The target is a bacterial RelA/SpoT domain-containing protein.

Target sequence: MTPKKLSRRAVCFYHRYGEELEAIRQLLHIQLEKLALACTLENRLPRKAIKVVSRTKELKNFLFKLEKMGWPEFYLPSEIIHDLVGARIVCWFQEDCYSMLDLLRDSKRLRLLADSIEDYNKSPKASGYRAIHIHCDVAYDQIVHLNNKHQIITGHMTCEIQIRSIFQDAWGELTHQMHYKMAEAERLQYNELVASLADRLSSEDKAATAIRNLLQKKNDKKQRGGFKDK

Starting binder sequence: MKFKMTKEDFEEFVEQQKKSDDDWDYGDFGDLNDFDKWPRNVKFALAVALLEKGATEDQLDKALDAIFNNATSEEFSSIFS

Predicted structure:
Amino acid sequence: MTPKKLSRRAVCFYHRYGEELEAIRQLLHIQLEKLALACTLENRLPRKAIKVVSRTKELKNFLFKLEKMGWPEFYLPSEIIHDLVGARIVCWFQEDCYSMLDLLRDSKRLRLLADSIEDYNKSPKASGYRAIHIHCDVAYDQIVHLNNKHQIITGHMTCEIQIRSIFQDAWGELTHQMHYKMAEAERLQYNELVASLADRLSSEDKAATAIRNLLQKKNDKKQRGGFKDK
Amino acid sequence: MKFKMTKEDFEEFVEQQKKSDDDWDYGDFGDLNDFDKWPRNVKFALAVALLEKGATEDQLDKALDAIFNNATSEEFSSIFS
């Protein structure tokens, strides 16, 4: 199938199902917010200690990805990419990144694909990128037209979830924007600087763990006499 | 540079592309004053925006042909007369 025909198929998909993609994003987002709430309550952290963001991939960026992949054949875009809907969980503390991962393993509403777990904290990318990447299956009501009638079946979409510390997220935002604006002549020096920055920020995650431990000791001492009475 | 869509439609699209640059997905505009130098993904985004505003499937097909054949701004805009 030609790139033009695949492009037309992608455009038709987004035109027809774009609102459904947005609905799936909202389902994923709400479930992640509930897990984040449970995590902060269990660990006695402020709710702000874990942030959830999500997006649907724009058609232009899907088409760009198809070009980078060499125009693989597909009937539906979800057959060949798994980040049409993506979410990012940003935690103040690295320890809570792993707590969120553990909650995702146990979730009954989001089916974590166990073979999809990529822990870039243990094996950082060459750029210095660190995060946890997973995929989960999101179930939703899918309306289909069969025998001249509308029927509802259970649809599934694989979605990507990135779990980051605030330091990893800041590094990602800084380096992503600057990478595309960097001139070719300076790109090697830029790559070395951002990799070094990533290593230093990884050390700051360890320092943040010490701060978290102090907060937990303080909260433990106050739990008997404290007024969580608000 | 003159497109057959309204000038307001084109300007609205350009402003929207400037605001959509995020760290999740690639979204490079380059020089927005020169359609001929736009990355292909930006040209696709324009075609989608016009489809959403009421362009026909025939116009979309012609726009995709134009993009893949490196059409000039004049050739592209003639589709949306």
């Amino acid at each position: 199938m030609t790139p033009k025909k695949l492009s037309r198929r992608a455009v038709c998909f987004y035109h027809r199902y774009g609102e459904e993609l947005e609905a799936i994003r909202q389902l994923l987002h709400i479930q992640l917010e509930k897990l984040a709430l449970a995590c902060t309550l269990e660990n006695r952290l402020p709710r702000k200690a874990i942030k959830v963001v999500s997006r649907t991939k724009e058609l232009k960026n899907f088409l760009f990805k198809l070009e980078k992949m060499g125009w693989p054949e597909f009937y539906l875009p979800s057959e060949i990419i798994h980040d049409l809907v993506g979410a990012r969980i940003v935690c103040w503390f690295q320890e809570d990144c792993y707590s969120m991962l553990d909650l995702l393993r146990d979730s009954k509403r989001l089916r974590l694909l166990a073979d999809s777990i990529e822990d870039y904290n243990k094996s950082p990318k060459a750029s210095g990128y660190r995060a946890i990447h997973i995929h989960c299956d999101v179930a939703y009501d899918q309306i289909v037209h069969l025998n001249n009638k509308h029927q509802i079946i259970t649809g599934h979409m694989t979605c990507e979830i990135q779990i980051r510390s605030i330091f990893q997220d800041a590094w990602g935002e800084l380096t992503h924007q600057m990478h595309y604006k960097m001139a070719e002549a300076e790109r090697l020096q830029y790559n070395e600087l951002v990799a070094s920055l990533a290593d230093r920020l990884s050390s700051e995650d360890k320092a943040a763990t010490a701060i978290r431990n102090l907060l937990q000791k303080k909260n433990d001492k106050k739990q008997r006499g404290g007024f969580k009475d608000k | 540079m003159k497109f057959k869509m309204t000038k307001e439609d084109f300007e609205e699209f350009v402003e929207q592309q400037k605001k959509s640059d995020d760290d999740w997905d690639y979204g490079d505009f380059g020089d927005l004053n020169d359609f001929d130098k736009w990355p292909r993904n930006v040209k696709f985004a324009l075609a989608v925006a016009l489809l959403e505003k009421g362009a026909t499937e025939d116009q979309l097909d012609k726009a995709l042909d134009a993009i893949f054949n490196n059409a000039t701004s004049e050739e592209f805009s003639s589709i949306f007369s």

All structures and binding effects here are computed predictions, so experiments might show something different.

## Step 1: Position 51

Problem: In the starting binder, the first parent, L51 of helix 2 rests against target H15. Is predicted binding enhanced by changing L to V at position 51?

Solution: No, it is diminished, and the parent stays. The variant cannot be placed reliably, but valine may be too short to reach the histidine.

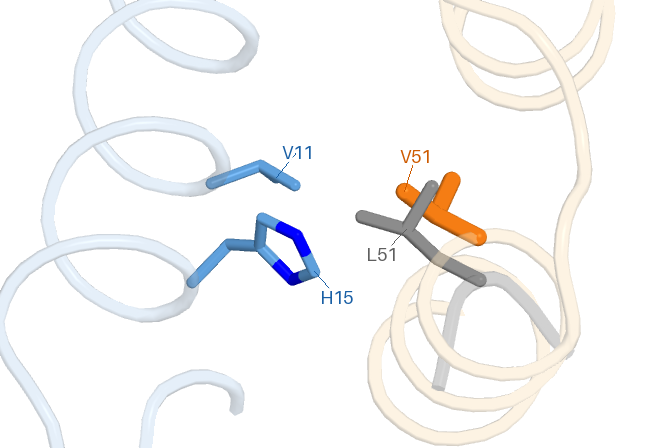
L to V at position 51, overlaid on the parent's pose, with the old side chain gray, the new one orange and target V11 and H15 blue. Each close-up shows one of several predicted models, with close polar atoms joined by dashes; the discussion ignores those that don't recur across predictions.

## Step 2: Position 27

Problem: Binder loop residue G27 only grazes target N61. Is G to V at position 27 a predicted gain, loss or wash?

Solution: A wash, so the parent stays. Binder V27 and D28 both meet target Y180, while binder L64 leaves target R8, perhaps offsetting the added packing.

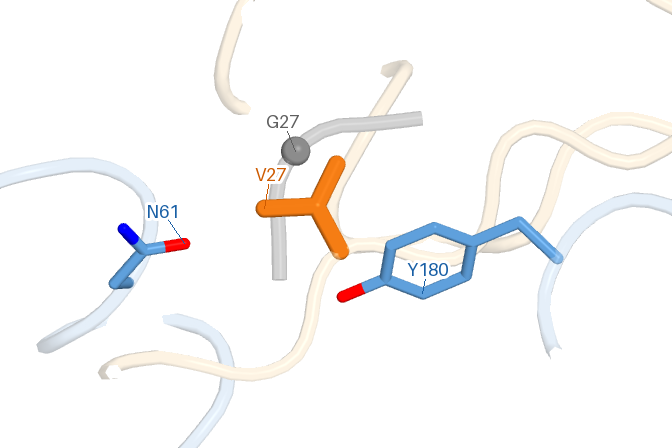
G to V at position 27, with target N61 and Y180.

## Step 3: Position 64

Problem: Binder L64, in helix 3, lies against target R8. After L to K at position 64, is binding predicted to be more or less avid?

Solution: Less avid, it seems, and the change is dropped. No dependable pose emerges, though the target's positive K4 and R8 plausibly repel a lysine.

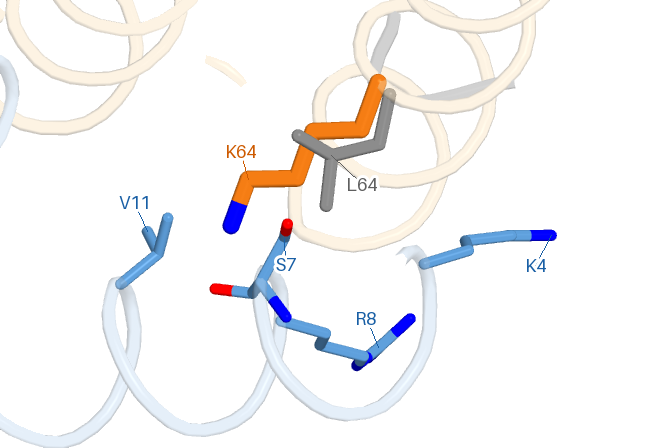
L to K at position 64, overlaid on the parent's pose, with target K4, S7, R8 and V11.

## Step 4: Position 24

Problem: Binder loop residue W24 covers target strand residues V53, S54, R55, G86, A87 and R88. Does W to F at position 24 enhance modelled binding?

Solution: No, it diminishes it, and tryptophan stays. The variant's placement is uncertain, so contacts cannot explain the loss in this parent.

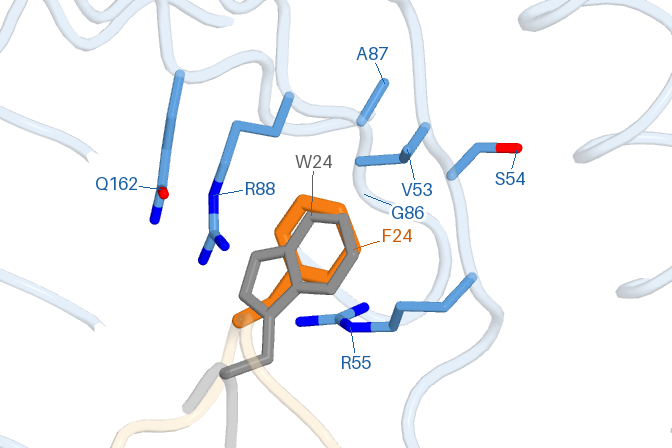
W to F at position 24, with target V53 to R55 and G86 to R88.

## Step 5: Positions 29 and 41

Problem: Binder loop residue F29 has no steady target contact, and N41, in helix 2, touches target K60. Are F to L at position 29 and N to P at position 41 together a predicted gain, loss or wash?

Solution: A gain, giving a new parent. L29 reaches target K60, P41 meets target K60, L63 and F64, and binder P39 also finds F64. Broader nonpolar packing probably helps, but neither change can be credited alone.

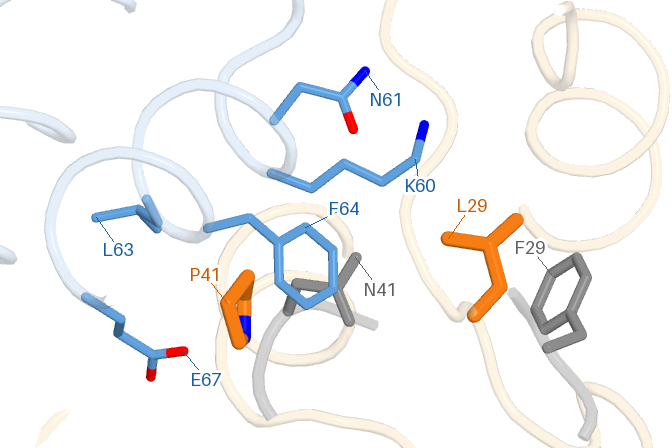
F to L at position 29 and N to P at position 41, with target K60, L63 and F64.

## Step 6: Position 25

Problem: Binder loop residue D25 forms salt bridges with target R55 and K57, touches N61 and sits near the like-charged D83. After D to V at position 25, is modelled binding more or less avid?

Solution: Less avid, so aspartate stays. V25 keeps only target N61, and binder W24 loses target V53 and S54. The salt bridges apparently outweigh any repulsion.

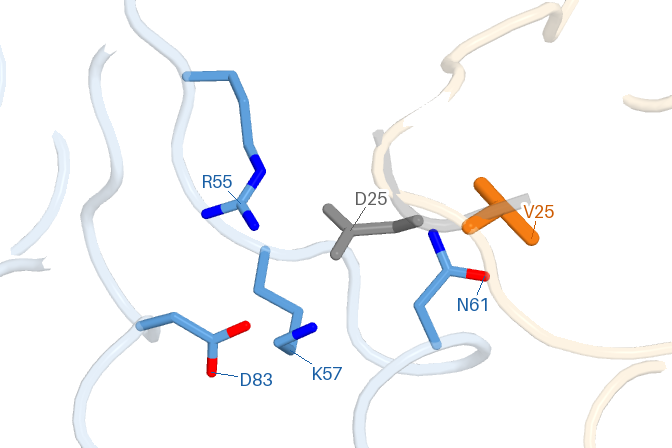
D to V at position 25, with target R55, K57, N61 and D83.

## Step 7: Position 48

Problem: Binder V48, in helix 2, contacts target V11 and L59. Is predicted binding enhanced by V to L at position 48?

Solution: Yes, greatly, and this becomes the parent. L48 keeps both contacts and adds target Y14 and H15, probably filling space that valine leaves empty. Loop contacts also shift, with binder D23 losing a salt bridge to target R88.

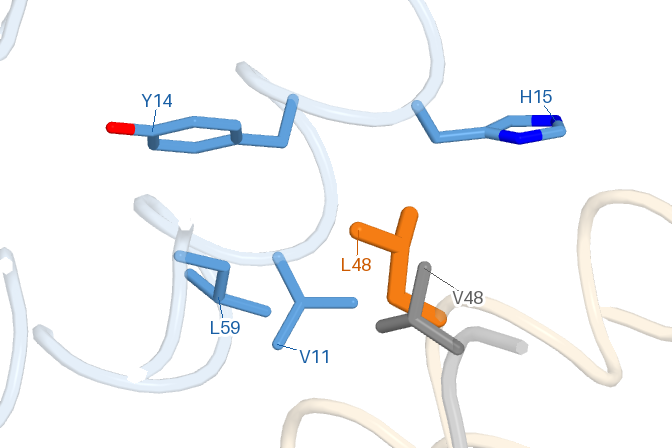
V to L at position 48, with target V11, Y14, H15 and L59.

## Step 8: Position 60

Problem: Binder L60, in helix 3, sits against target V11. Is L to W at position 60 a computed gain, loss or wash?

Solution: A loss, so leucine stays. W60 touches target R8, V11 and C12, but binder L48 loses target Y14. The bulky ring may disturb neighbouring packing.

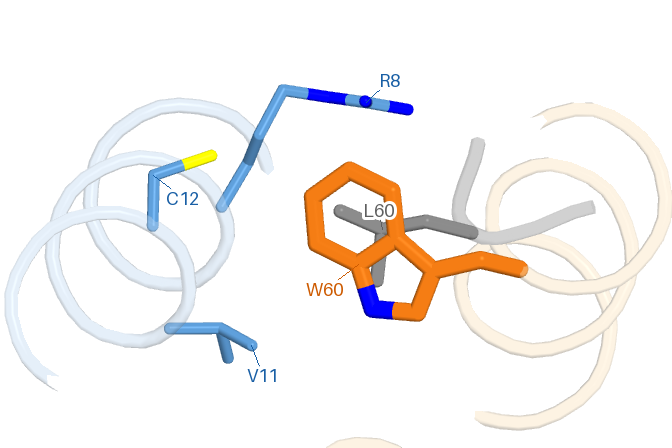
L to W at position 60, with target R8, V11 and C12.

## Step 9: Position 23

Problem: Binder loop residue D23 lies near target E173, another negative charge. After D to T at position 23, is predicted binding more or less avid?

Solution: Apparently neither, and the parent stays. T23 rests on target E173, and backbone hydrogen bonding to target H176 passes from binder D25 to Y26. The repulsion seems to cost little.

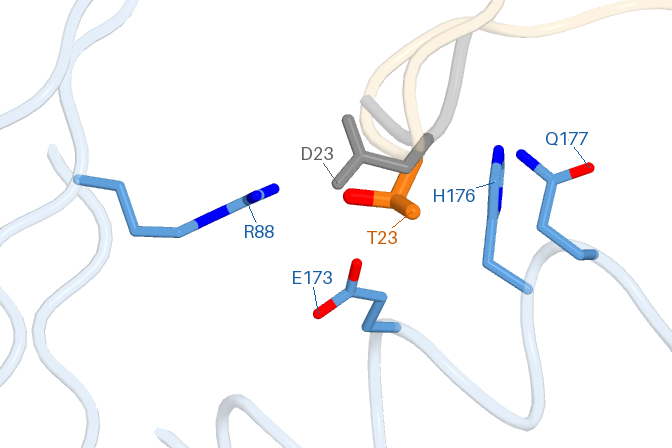
D to T at position 23, with target R88, E173, H176 and Q177.

## Step 10: Positions 27 and 64

Problem: Binder loop residue G27 has no steady partner, while L64 in helix 3 touches target R8. Do G to L at position 27 and L to Y at position 64 enhance modelled binding?

Solution: No, it is essentially unaltered, and neither is kept. L27 meets target K60 and F64, and Y64 meets target R8 and V11. Lost backbone hydrogen bonds to target H176 may cancel any benefit.

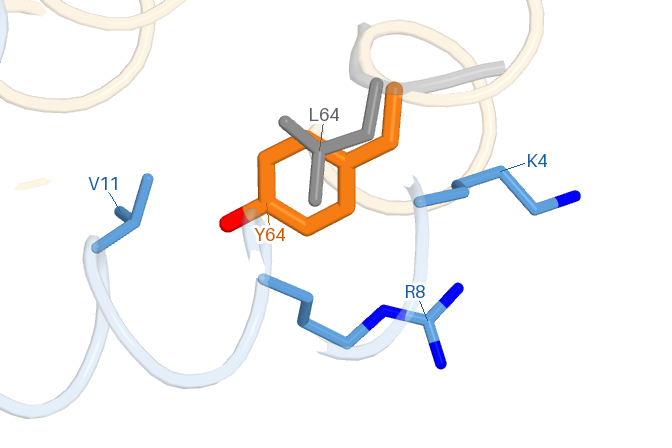
L to Y at position 64, with target K4, R8 and V11.

## Step 11: Positions 26 and 41

Problem: Binder loop residue Y26 contacts target F64 and Y180, and binder P41 contacts target K60, L63, F64 and E67. Are Y to D at position 26 and P to S at position 41 a predicted gain, loss or wash?

Solution: A loss, and both are dropped. D26 keeps its partners and adds a backbone hydrogen bond to target N61, but S41 loses target E67 and binder P39 loses target F64. Small polar residues may suit this largely nonpolar patch poorly, though either change could be responsible.

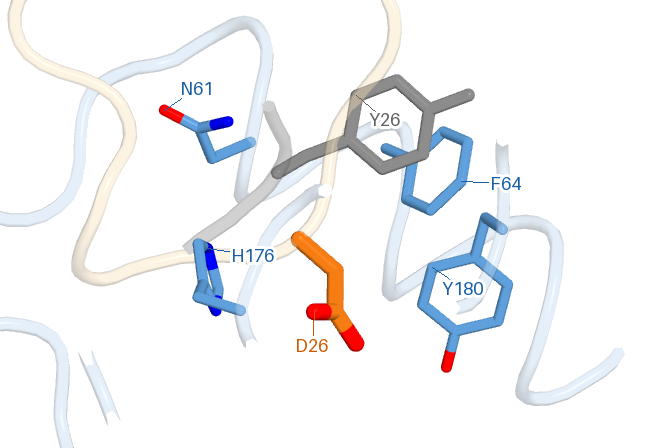
Y to D at position 26, with target N61, F64, H176 and Y180.

## Step 12: Position 41

Problem: Binder P41, near the start of helix 2, touches target K60, L63, F64 and E67. After P to M at position 41, is computed binding more or less avid?

Solution: Less avid, so proline stays. M41 keeps those partners and adds target W71, so contacts do not explain the loss. Proline's rigidity may steady the helix's first turn.

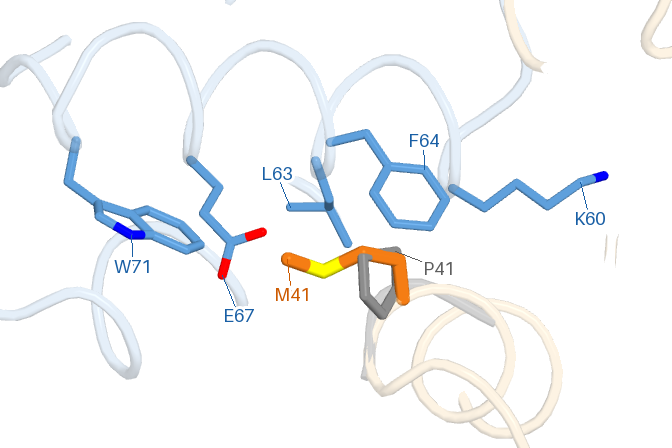
P to M at position 41, with target K60, L63, F64, E67 and W71.

## Step 13: Position 44

Problem: Binder F44, in helix 2, lies against target S7, V11 and L63. Is predicted binding enhanced by F to I at position 44?

Solution: Yes, and the variant becomes the parent. I44 touches only target L63, but binder V42 gains target F64 and binder F68 gains target S7. A smaller aliphatic side chain may let the helices settle better.

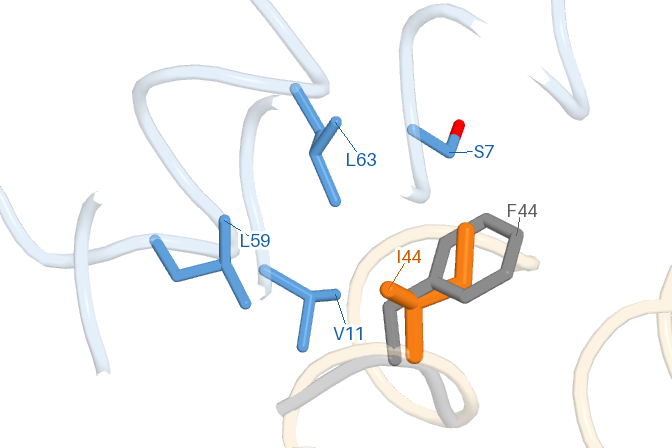
F to I at position 44, with target S7, V11, L59 and L63.

## Step 14: Positions 51 and 52

Problem: In binder helix 2, L51 rests on target H15, and E52 brushes target Y14 and H15. Are L to P at position 51 and E to M at position 52 a modelled gain, loss or wash?

Solution: A large loss, and the parent stays. P51 hardly reaches target H15, and M52 finds no lasting partner. Proline this far into a helix probably distorts it, although its effect is not isolated.

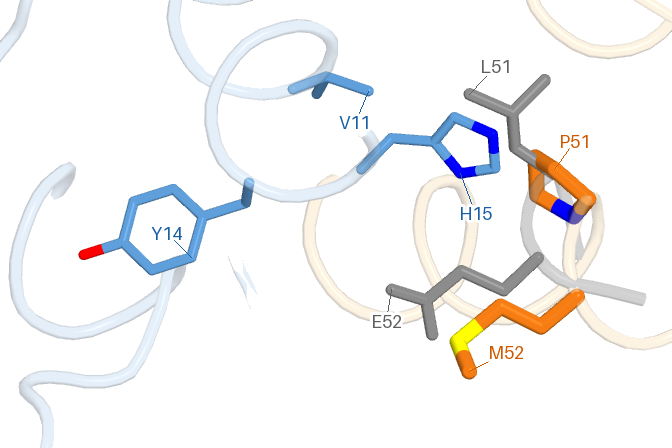
L to P at position 51 and E to M at position 52, with target V11, Y14 and H15.

## Step 15: Position 44

Problem: Binder I44, in helix 2, touches target L63. After I to L at position 44, is predicted binding more or less avid?

Solution: It looks unchanged, so isoleucine stays. L44 reaches target S7, V11 and L63, as phenylalanine does, while binder V42 loses target F64. Aliphatic character may matter more here than reach.

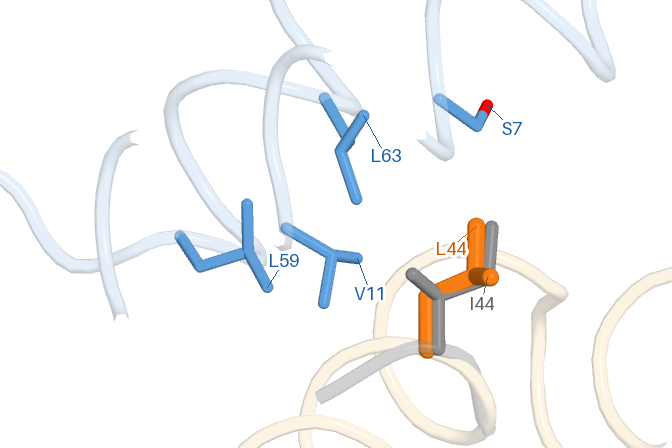
I to L at position 44, with target S7, V11, L59 and L63.

## Step 16: Positions 24 and 57

Problem: Binder W24 covers the target strands, and E57, in binder helix 3, forms a salt bridge with target R8. Do W to F at position 24 and E to D at position 57 enhance computed binding?

Solution: No, it is essentially unaltered, and neither is kept. F24 retains the strand contacts, while the shorter D57 only skims target R8. That salt bridge may be dispensable here.

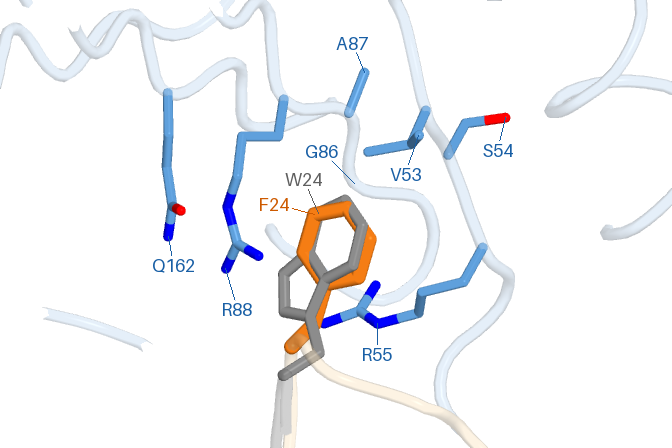
W to F at position 24, with target V53 to R55 and G86 to R88.

## Step 17: Positions 17 and 20

Problem: Binder Q17, in helix 1, and loop residue S20 both hydrogen-bond to target K60, and S20 also to target E58. Are Q to D at position 17 and S to W at position 20 a predicted gain, loss or wash?

Solution: A loss, and the parent stays. D17 forms a salt bridge with target K60 but nears the target's negative E58, which W20 merely leans on. Lost hydrogen bonds and repulsion may both contribute.

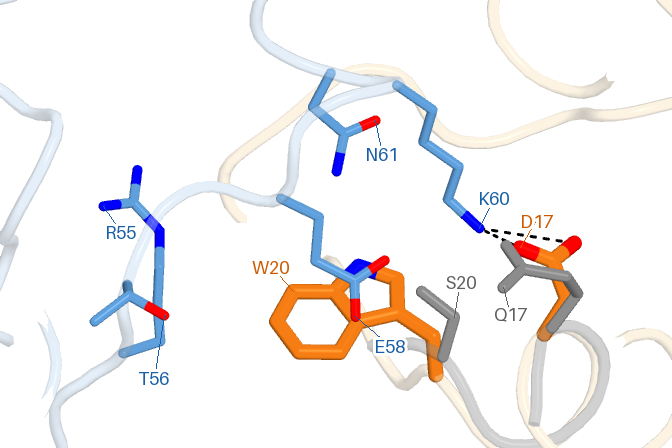
Q to D at position 17 and S to W at position 20, with target E58 and K60.

## Step 18: Position 24

Problem: Binder loop residue W24 still lies across target V53 to R55 and G86 to R88. After W to F at position 24 alone, is this parent expected to bind more or less avidly?

Solution: Apparently neither, so tryptophan stays. F24 holds the same contacts, binder D22 gains a salt bridge to target R55, and binder V42 loses target F64. The contrast with step 4 suggests that tolerance for the smaller ring depends on the rest of the interface.

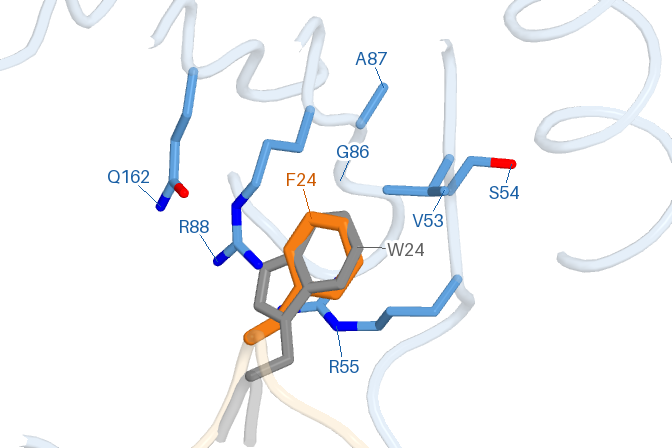
W to F at position 24, with target V53 to R55, G86 to R88 and Q162.

## What the predictions favour

The best design, predicted to bind far better than the start, carries F to L at position 29, N to P at position 41, F to I at position 44 and V to L at position 48.

Its sequence: MKFKMTKEDFEEFVEQQKKSDDDWDYGDLGDLNDFDKWPRPVKIALALALLEKGATEDQLDKALDAIFNNATSEEFSSIFS

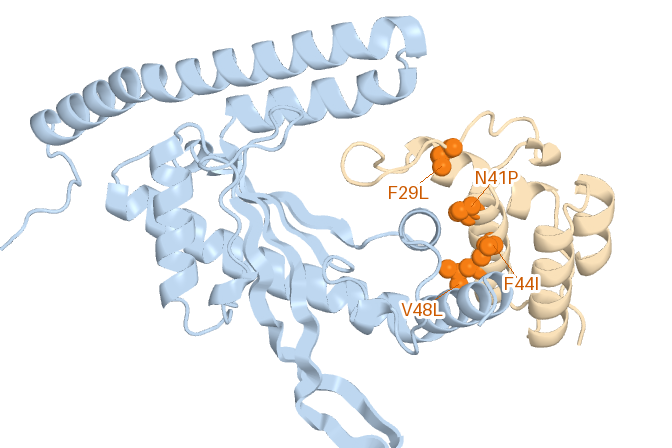
The final complex, with the target pale blue, the binder pale orange and side chains that differ from the start as orange spheres.

The predictions favour a nonpolar face on binder helix 2. Leucine at 48, against target V11, Y14, H15 and L59, brings the largest predicted gain. It is supported by proline at 41, isoleucine or leucine at 44 and leucine at 51.

In the binder loop, they favour an aromatic ring at 24, most dependably tryptophan, and aspartate at 25 facing target R55 and K57. Binder Q17 and S20 supply hydrogen bonds to target K60, and acidic residues in helix 3 pair with target K4 and R8.

Changes to avoid in the binder include lysine at 64, tryptophan at 60, methionine at 41, loss of the charge at 25 and probably proline late in helix 2. Touching more of the target does not by itself improve predicted binding.